# Tuning a nanobody against a YlbF family regulator

The target, a YlbF family regulator from a Clostridiales bacterium: MEIMQAAEQLGRAIKESELYRRFESAKSAYENDQTLMGYLGEYQADKKTLERAGQMEEVDTHLVDTLNERIDELYKLVTENPVYIEYVGAQEAVNRLMEEVNIKITHTITGRMPCSHGCADCASCHHEHE

The starting nanobody: EVQLVESGGGLVQAGDSLRLSCTASGRTDRIYAFAWFRQAPGKEREFVSVISWSSGRTDYADSVRGRFSISADSAKNTVYLQMNSLKPEDTAVYYCAVRVLYYYYGARNPDGYDHWGQGTQVTVSS

Computed backbone of the complex, before any changes:
Amino acid sequence: MEIMQAAEQLGRAIKESELYRRFESAKSAYENDQTLMGYLGEYQADKKTLERAGQMEEVDTHLVDTLNERIDELYKLVTENPVYIEYVGAQEAVNRLMEEVNIKITHTITGRMPCSHGCADCASCHHEHE
Amino acid sequence: EVQLVESGGGLVQAGDSLRLSCTASGRTDRIYAFAWFRQAPGKEREFVSVISWSSGRTDYADSVRGRFSISADSAKNTVYLQMNSLKPEDTAVYYCAVRVLYYYYGARNPDGYDHWGQGTQVTVSS
Repeated sequence: MEIMQAAEQLGRAIKESELYRRFESAKSAYENDQTLMGYLGEYQADKKTLERAGQMEEVDTHLVDTLNERIDELYKLVTENPVYIEYVGAQEAVNRLMEEVNIKITHTITGRMPCSHGCADCASCHHEHE
Repeated sequence: EVQLVESGGGLVQAGDSLRLSCTASGRTDRIYAFAWFRQAPGKEREFVSVISWSSGRTDYADSVRGRFSISADSAKNTVYLQMNSLKPEDTAVYYCAVRVLYYYYGARNPDGYDHWGQGTQVTVSS
């Protein structure tokens, strides 16, 4: 099997996996959640206003304090939102899958297997101790 | 909030190395990734490198892969960009940026970054 053909088959397997389908669903829900998009938009706008306020010769401390409080509130509103939590979790699961794929490829090439990769007793799993 | 200070820029000759630093202060407990971007005169800001704060995973623009290396010192809330084999094409203002929230934009898109430094100039003469 040619290297690029194998890579294509791997890509299709990942794309068709339940884990990747979870990510696509979570990403779509995230991108289409108007409440979340509103919070993120306001968060970005408030950060820009805060930067401008801090660059003025006379800093309006009441405005700065108000913006910091709102920015902190928006951070919590976003990070506690179930749609956001699912999106972050699904993205992290895809990241872990990609790392495991890389570890598998590396192990196949080099013959090394990390002890923490699904083995309850690394010494007994690998026959690498003598 | 989060404040970012870059340092280490300067004027060097082609083939030289430079090391940039970016130190974060303020509400740094929320940071999950640091990145470097650069902007040459008359060009759009472009992605250079990113490091995940929690996992240490890194990524690089194709134009710098193999020459630049990003690393982190979490105890100092500092990231470094080691730039080797510098070329005149690397001349730009280099910006440090951090991600605090997961936007749907990828790590290479500037719109996915919450805070930015003022930038440090790197000039590479031939």

The site lies across the target's helices. The nanobody's CDR3 loop settles against a tyrosine-rich surface that includes target Y30, Y43, Y75, Y84 and Y87, while arginines from CDR1 and CDR2 pair with target D72 and E99. Numbering runs sequentially along each chain, with no antibody scheme.

All structures and binding effects here are computed estimates that would take experiments to confirm.

## The CDR3 loop

Before G112E goes on an order sheet, does it hurt binding?

Result: No, it is predicted to help, and this variant becomes the current lead. Neither glycine nor glutamate at this CDR3 position keeps a contact with the target, so the effect is presumably indirect. Binder R57 gains a salt bridge and Y102 a hydrogen bond to target E92, and the backbone of binder Y103 bonds to target Y87. In exchange, binder D114 loses its polar links to target K47, and binder L101 leaves target V78.

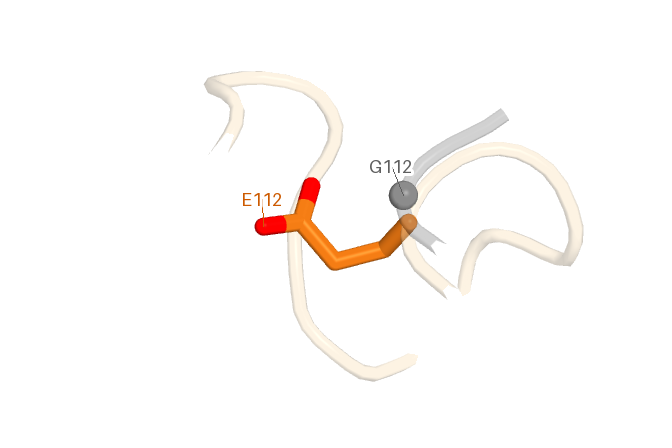
G112E, with the old side chain gray and the new one orange; target residues, blue in other close-ups, are too distant to draw. Only one of the repeated predictions is pictured each time, with dashes for its possible hydrogen bonds; a bond that most other predictions lack is treated as absent in the text.

Is V100W a favourable change for binding?

Result: No, it is modelled as unfavourable. Tryptophan rests against target Y75 just as valine does, but the nanobody shifts. Hydrogen bonds from binder Y102, Y103 and H115 disappear, though binder Y32 gains one to target E92. The larger ring may fit only at its neighbours' expense.

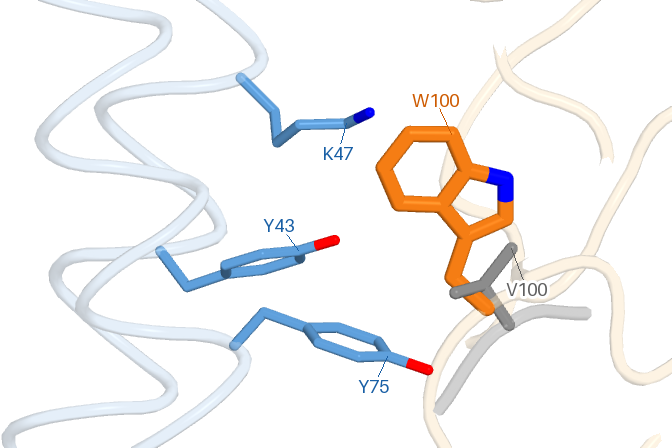
V100W beside target Y43, K47 and Y75.

Any binding penalty from V100P?

Result: Yes, a large predicted one. Valine's contact with target Y75 gives way to a complex that cannot be modelled reliably. Proline restricts the backbone and removes an amide hydrogen, which could distort the loop.

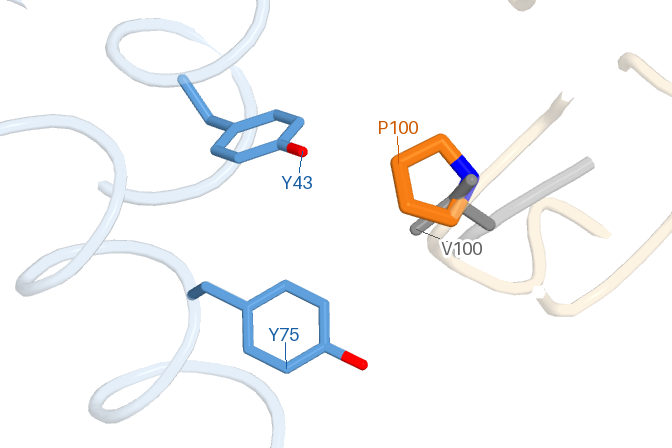
V100P with target Y43 and Y75.

Does L101V cost us anything in binding?

Result: Yes, the computed loss is large. Leucine nestles against target Y43 and Y75, whereas the valine variant finds no convincing placement. Valine is also hydrophobic, but probably too short to fill the same space.

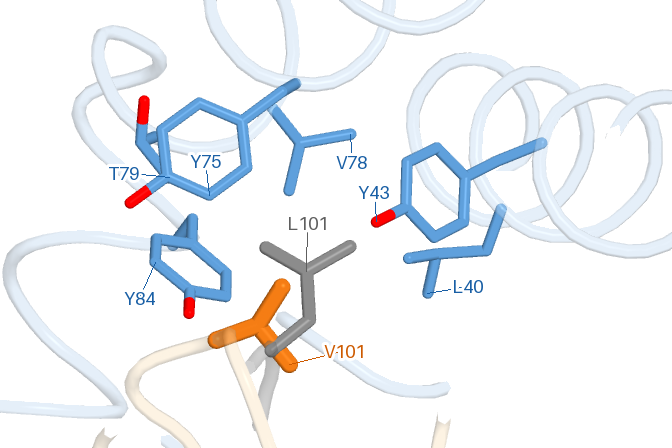
L101V laid onto the earlier pose, among target L40, Y43, Y75, V78, T79 and Y84.

Is Y102L expected to improve, impair or maintain binding?

Result: It is expected to improve binding, and it joins G112E in the current lead. Leucine preserves the backbone hydrogen bonds to target Y30 and Y84 and the packing against target Y84, Y87 and V88. Tyrosine's contacts with target Q91 and E92 go, but binder Y32 now bonds to that glutamate. A compact hydrophobic side chain seems sufficient for this patch.

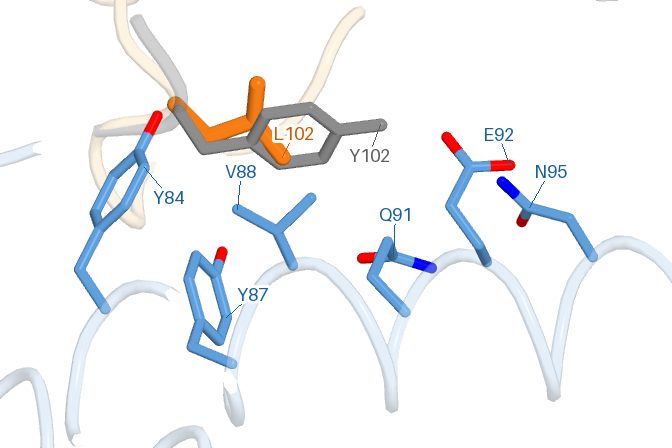
Y102L near target Y84, Y87, V88, Q91, E92 and N95.

## CDR1 and target D72

Would R27D hurt binding?

Result: Yes, predicted binding suffers badly. Arginine forms a salt bridge with target D72, while aspartate holds no lasting contact. Replacing a long positive side chain with a short negative one removes the attraction and may add repulsion.

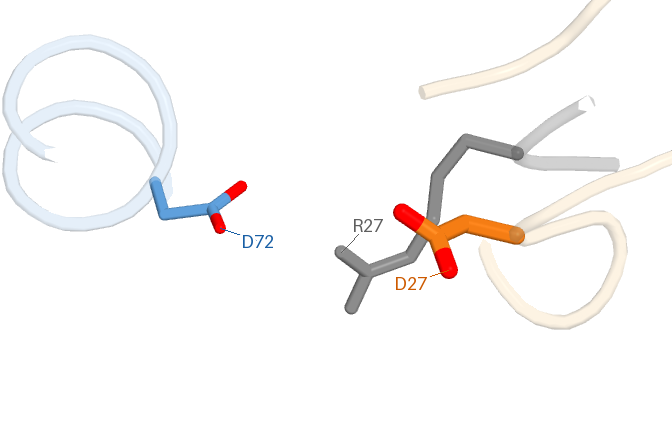
R27D with target D72.

## CDR3 and the tyrosine-rich surface

Could V100R be a favourable replacement?

Result: No, it is computed to be strongly unfavourable. Valine leans on target Y75, but with arginine no dependable binding arrangement emerges. Taken with tryptophan and proline, this suggests a preference for a modest nonpolar residue with an ordinary backbone.

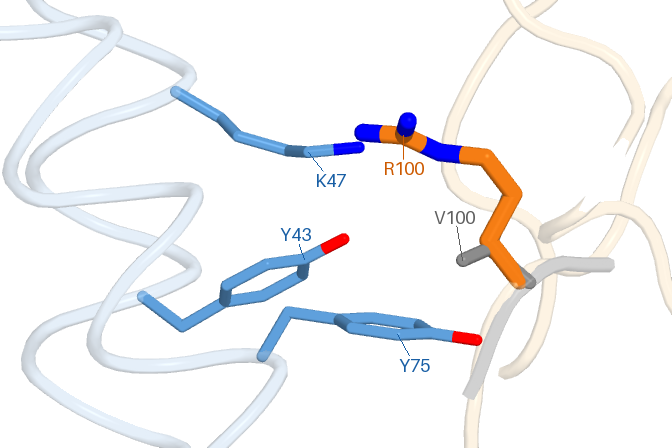
V100R overlaid on the earlier pose, with target Y43, K47 and Y75.

Is there a binding penalty for Y104G?

Result: None; it is a predicted bonus, and the current lead takes it on. Tyrosine lies against target Y30, E31 and M37, while glycine only grazes target Y87. Next door, however, binder Y103 switches its backbone hydrogen bond from target Y87 to Y30 and gains packing against target Y43. Removing the side chain may let the loop settle more comfortably.

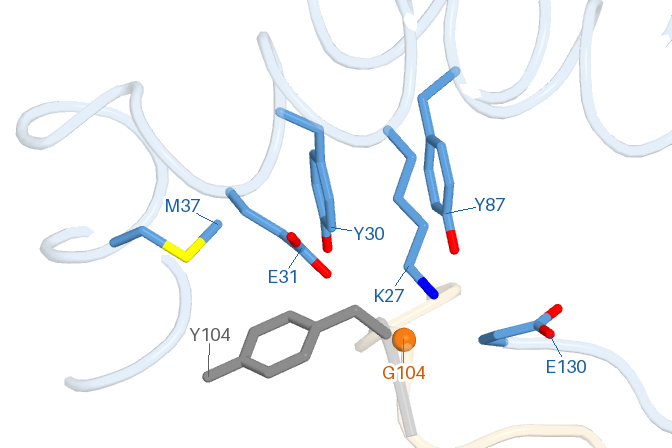
Y104G with nearby target residues, including Y30, E31, M37 and Y87.

Does going back with L102Y cost us anything?

Result: Yes, modelled binding falls sharply, so leucine stays. Tyrosine keeps leucine's contacts and adds target Q91, yet binder R57 loses its packing against target N95, as does binder D114 against target K47. Both comparisons at this position favour leucine, although the contacts hardly explain so large a gap.

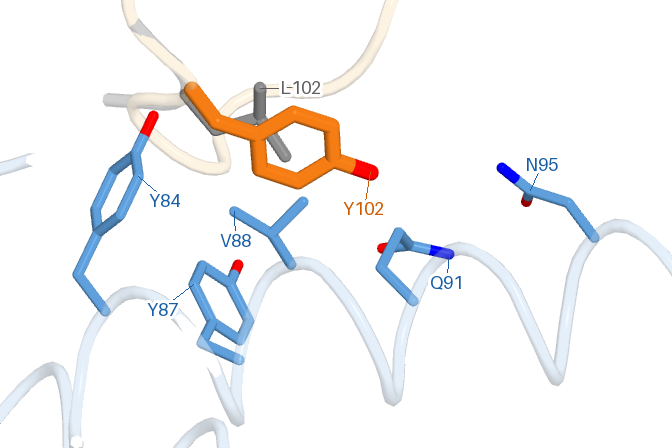
L102Y beside target Y84, Y87, V88, Q91 and N95.

Should we expect L101K to improve, impair or maintain binding?

Result: It is predicted to impair binding severely. In the current lead, leucine touches target Y43, Y75 and V78; the lysine variant cannot be placed with confidence. Burying a charge in this hydrophobic nook is probably costly, so both shape and nonpolar character appear to matter here.

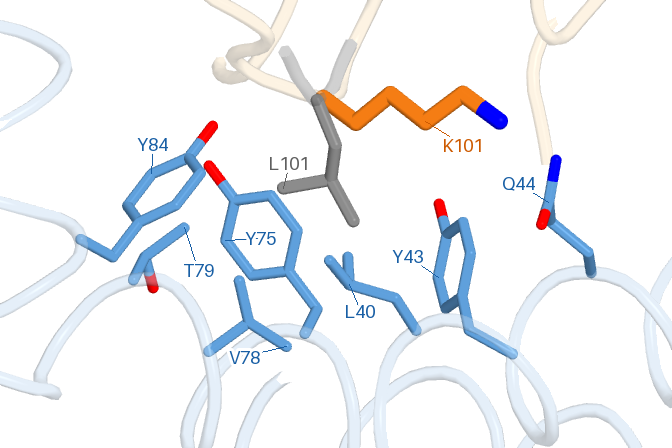
L101K superimposed on the earlier pose, with target residues including Y43, Y75 and V78.

## The CDR1 side of the site

With glycine now at binder position 104, does R27D hurt binding?

Result: Yes, computed binding again drops steeply. This time, removing the arginine that pairs with target D72 leaves no trustworthy model of the complex. The same outcome in two backgrounds suggests that the salt bridge is an anchor.

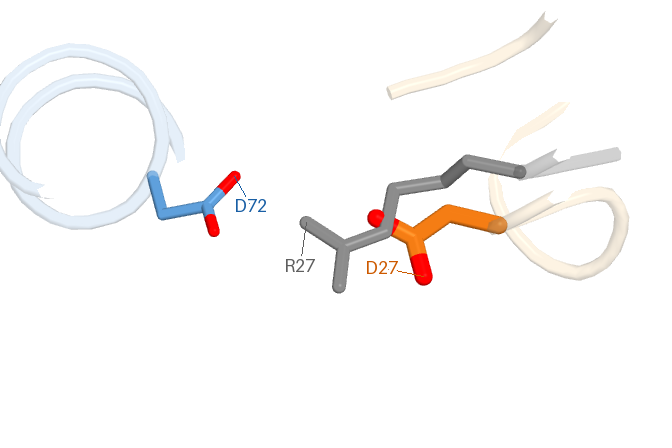
R27D shown alongside target D72.

## Around CDR3 and CDR2

Is R108H favourable for binding?

Result: It is predicted to be neutral, and is not carried forward. The nanobody's pose moves, but neither arginine nor histidine at this CDR3 position engages the target consistently.

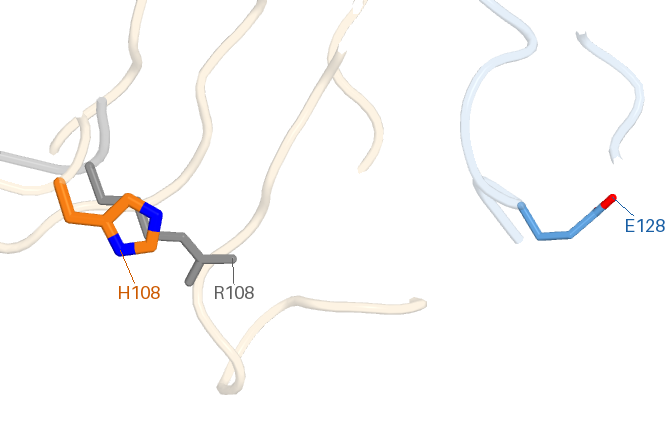
R108H with target E128.

Any penalty from G56R?

Result: No clear penalty or bonus is predicted, so glycine stays. This CDR2 position makes no persistent contact before or after. Although the pose shifts, the added charge finds no stable partner on the target.

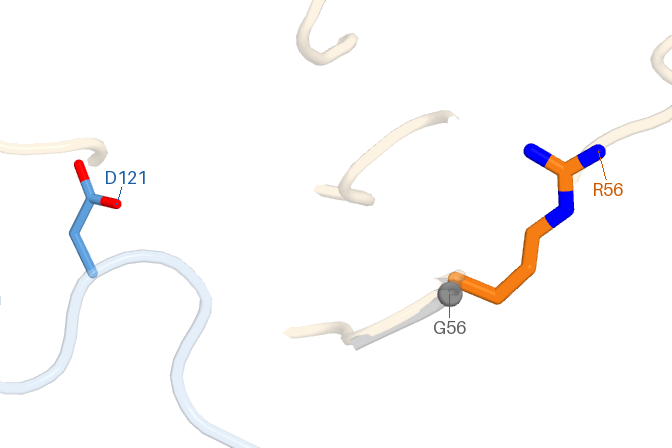
G56R with target D121.

Does G104A cost any binding?

Result: Yes, modelled binding weakens. Where glycine just brushes target Y87, alanine presses against both Y30 and Y87. However, binder Y103 loses its backbone hydrogen bond to target Y30, and binder R57 its packing against target E99. That hydrogen bond is also missing with tyrosine at 104, suggesting that it needs glycine's small size or flexibility.

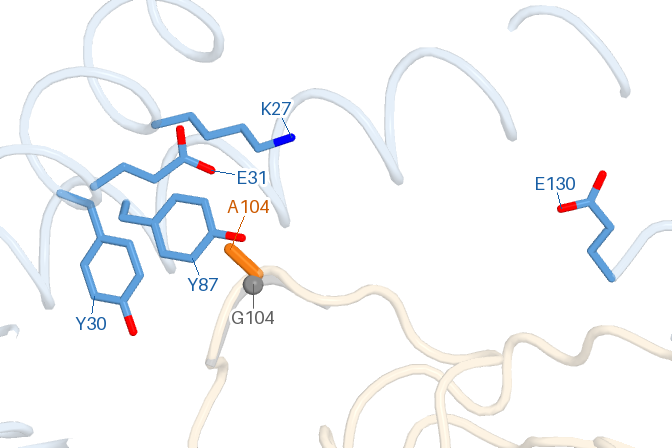
G104A with target residues including Y30, E31 and Y87.

What is your estimate for G56M: does it improve, impair or maintain binding?

Result: It is expected to maintain binding, and the current lead is unchanged. Like glycine and arginine, methionine forms no regular contact here. Binder R30 gains packing against target D72, with no evident benefit.

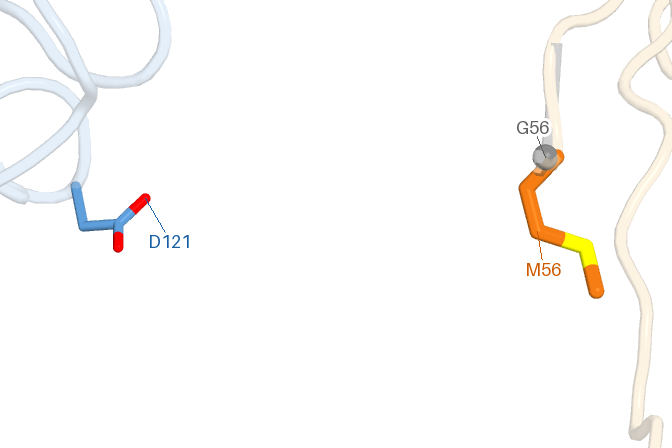
G56M with target D121.

## The whole interface

The best design carries G112E+Y102L+Y104G and is predicted to bind far better than the starting nanobody.

Its sequence: EVQLVESGGGLVQAGDSLRLSCTASGRTDRIYAFAWFRQAPGKEREFVSVISWSSGRTDYADSVRGRFSISADSAKNTVYLQMNSLKPEDTAVYYCAVRVLLYGYGARNPDEYDHWGQGTQVTVSS

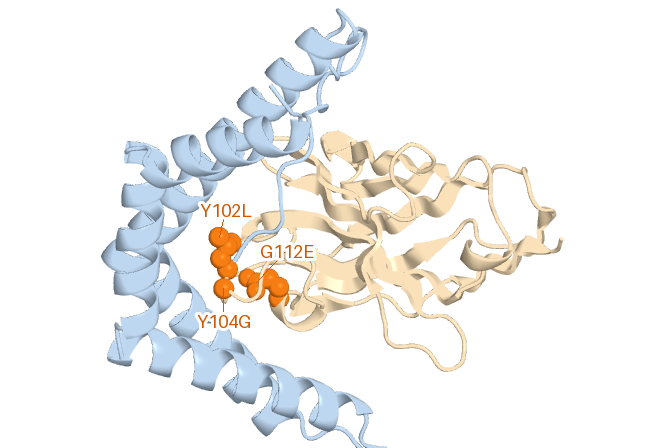
The final complex, with the target pale blue, the binder pale orange and side chains that differ from the start as orange spheres.

The predictions favour a hydrophobic CDR3 core with closely fitted side chains. That means a compact valine at binder 100 against target Y75, leucine at 101 against target Y43, Y75 and V78, and leucine at 102 against target Y84, Y87 and V88. Binder Y103, never varied here, covers target L40, Y43 and Q44. Backbone hydrogen bonds tie this stretch to target Y30 and Y84, and glycine is the preferred residue at binder 104.

Around that core, the models favour positive charge facing the target's acids: binder R27 and R30 at target D72, and binder R57 at target E99, though only R27 is tested directly. Glutamate at binder 112 appears to help indirectly, while the replacements tried at 56 and 108 make little difference.

The predictions argue against bulk, charge or proline at binder 100, a shorter or charged residue at 101, tyrosine at 102, even a methyl group at 104, and an acid at 27.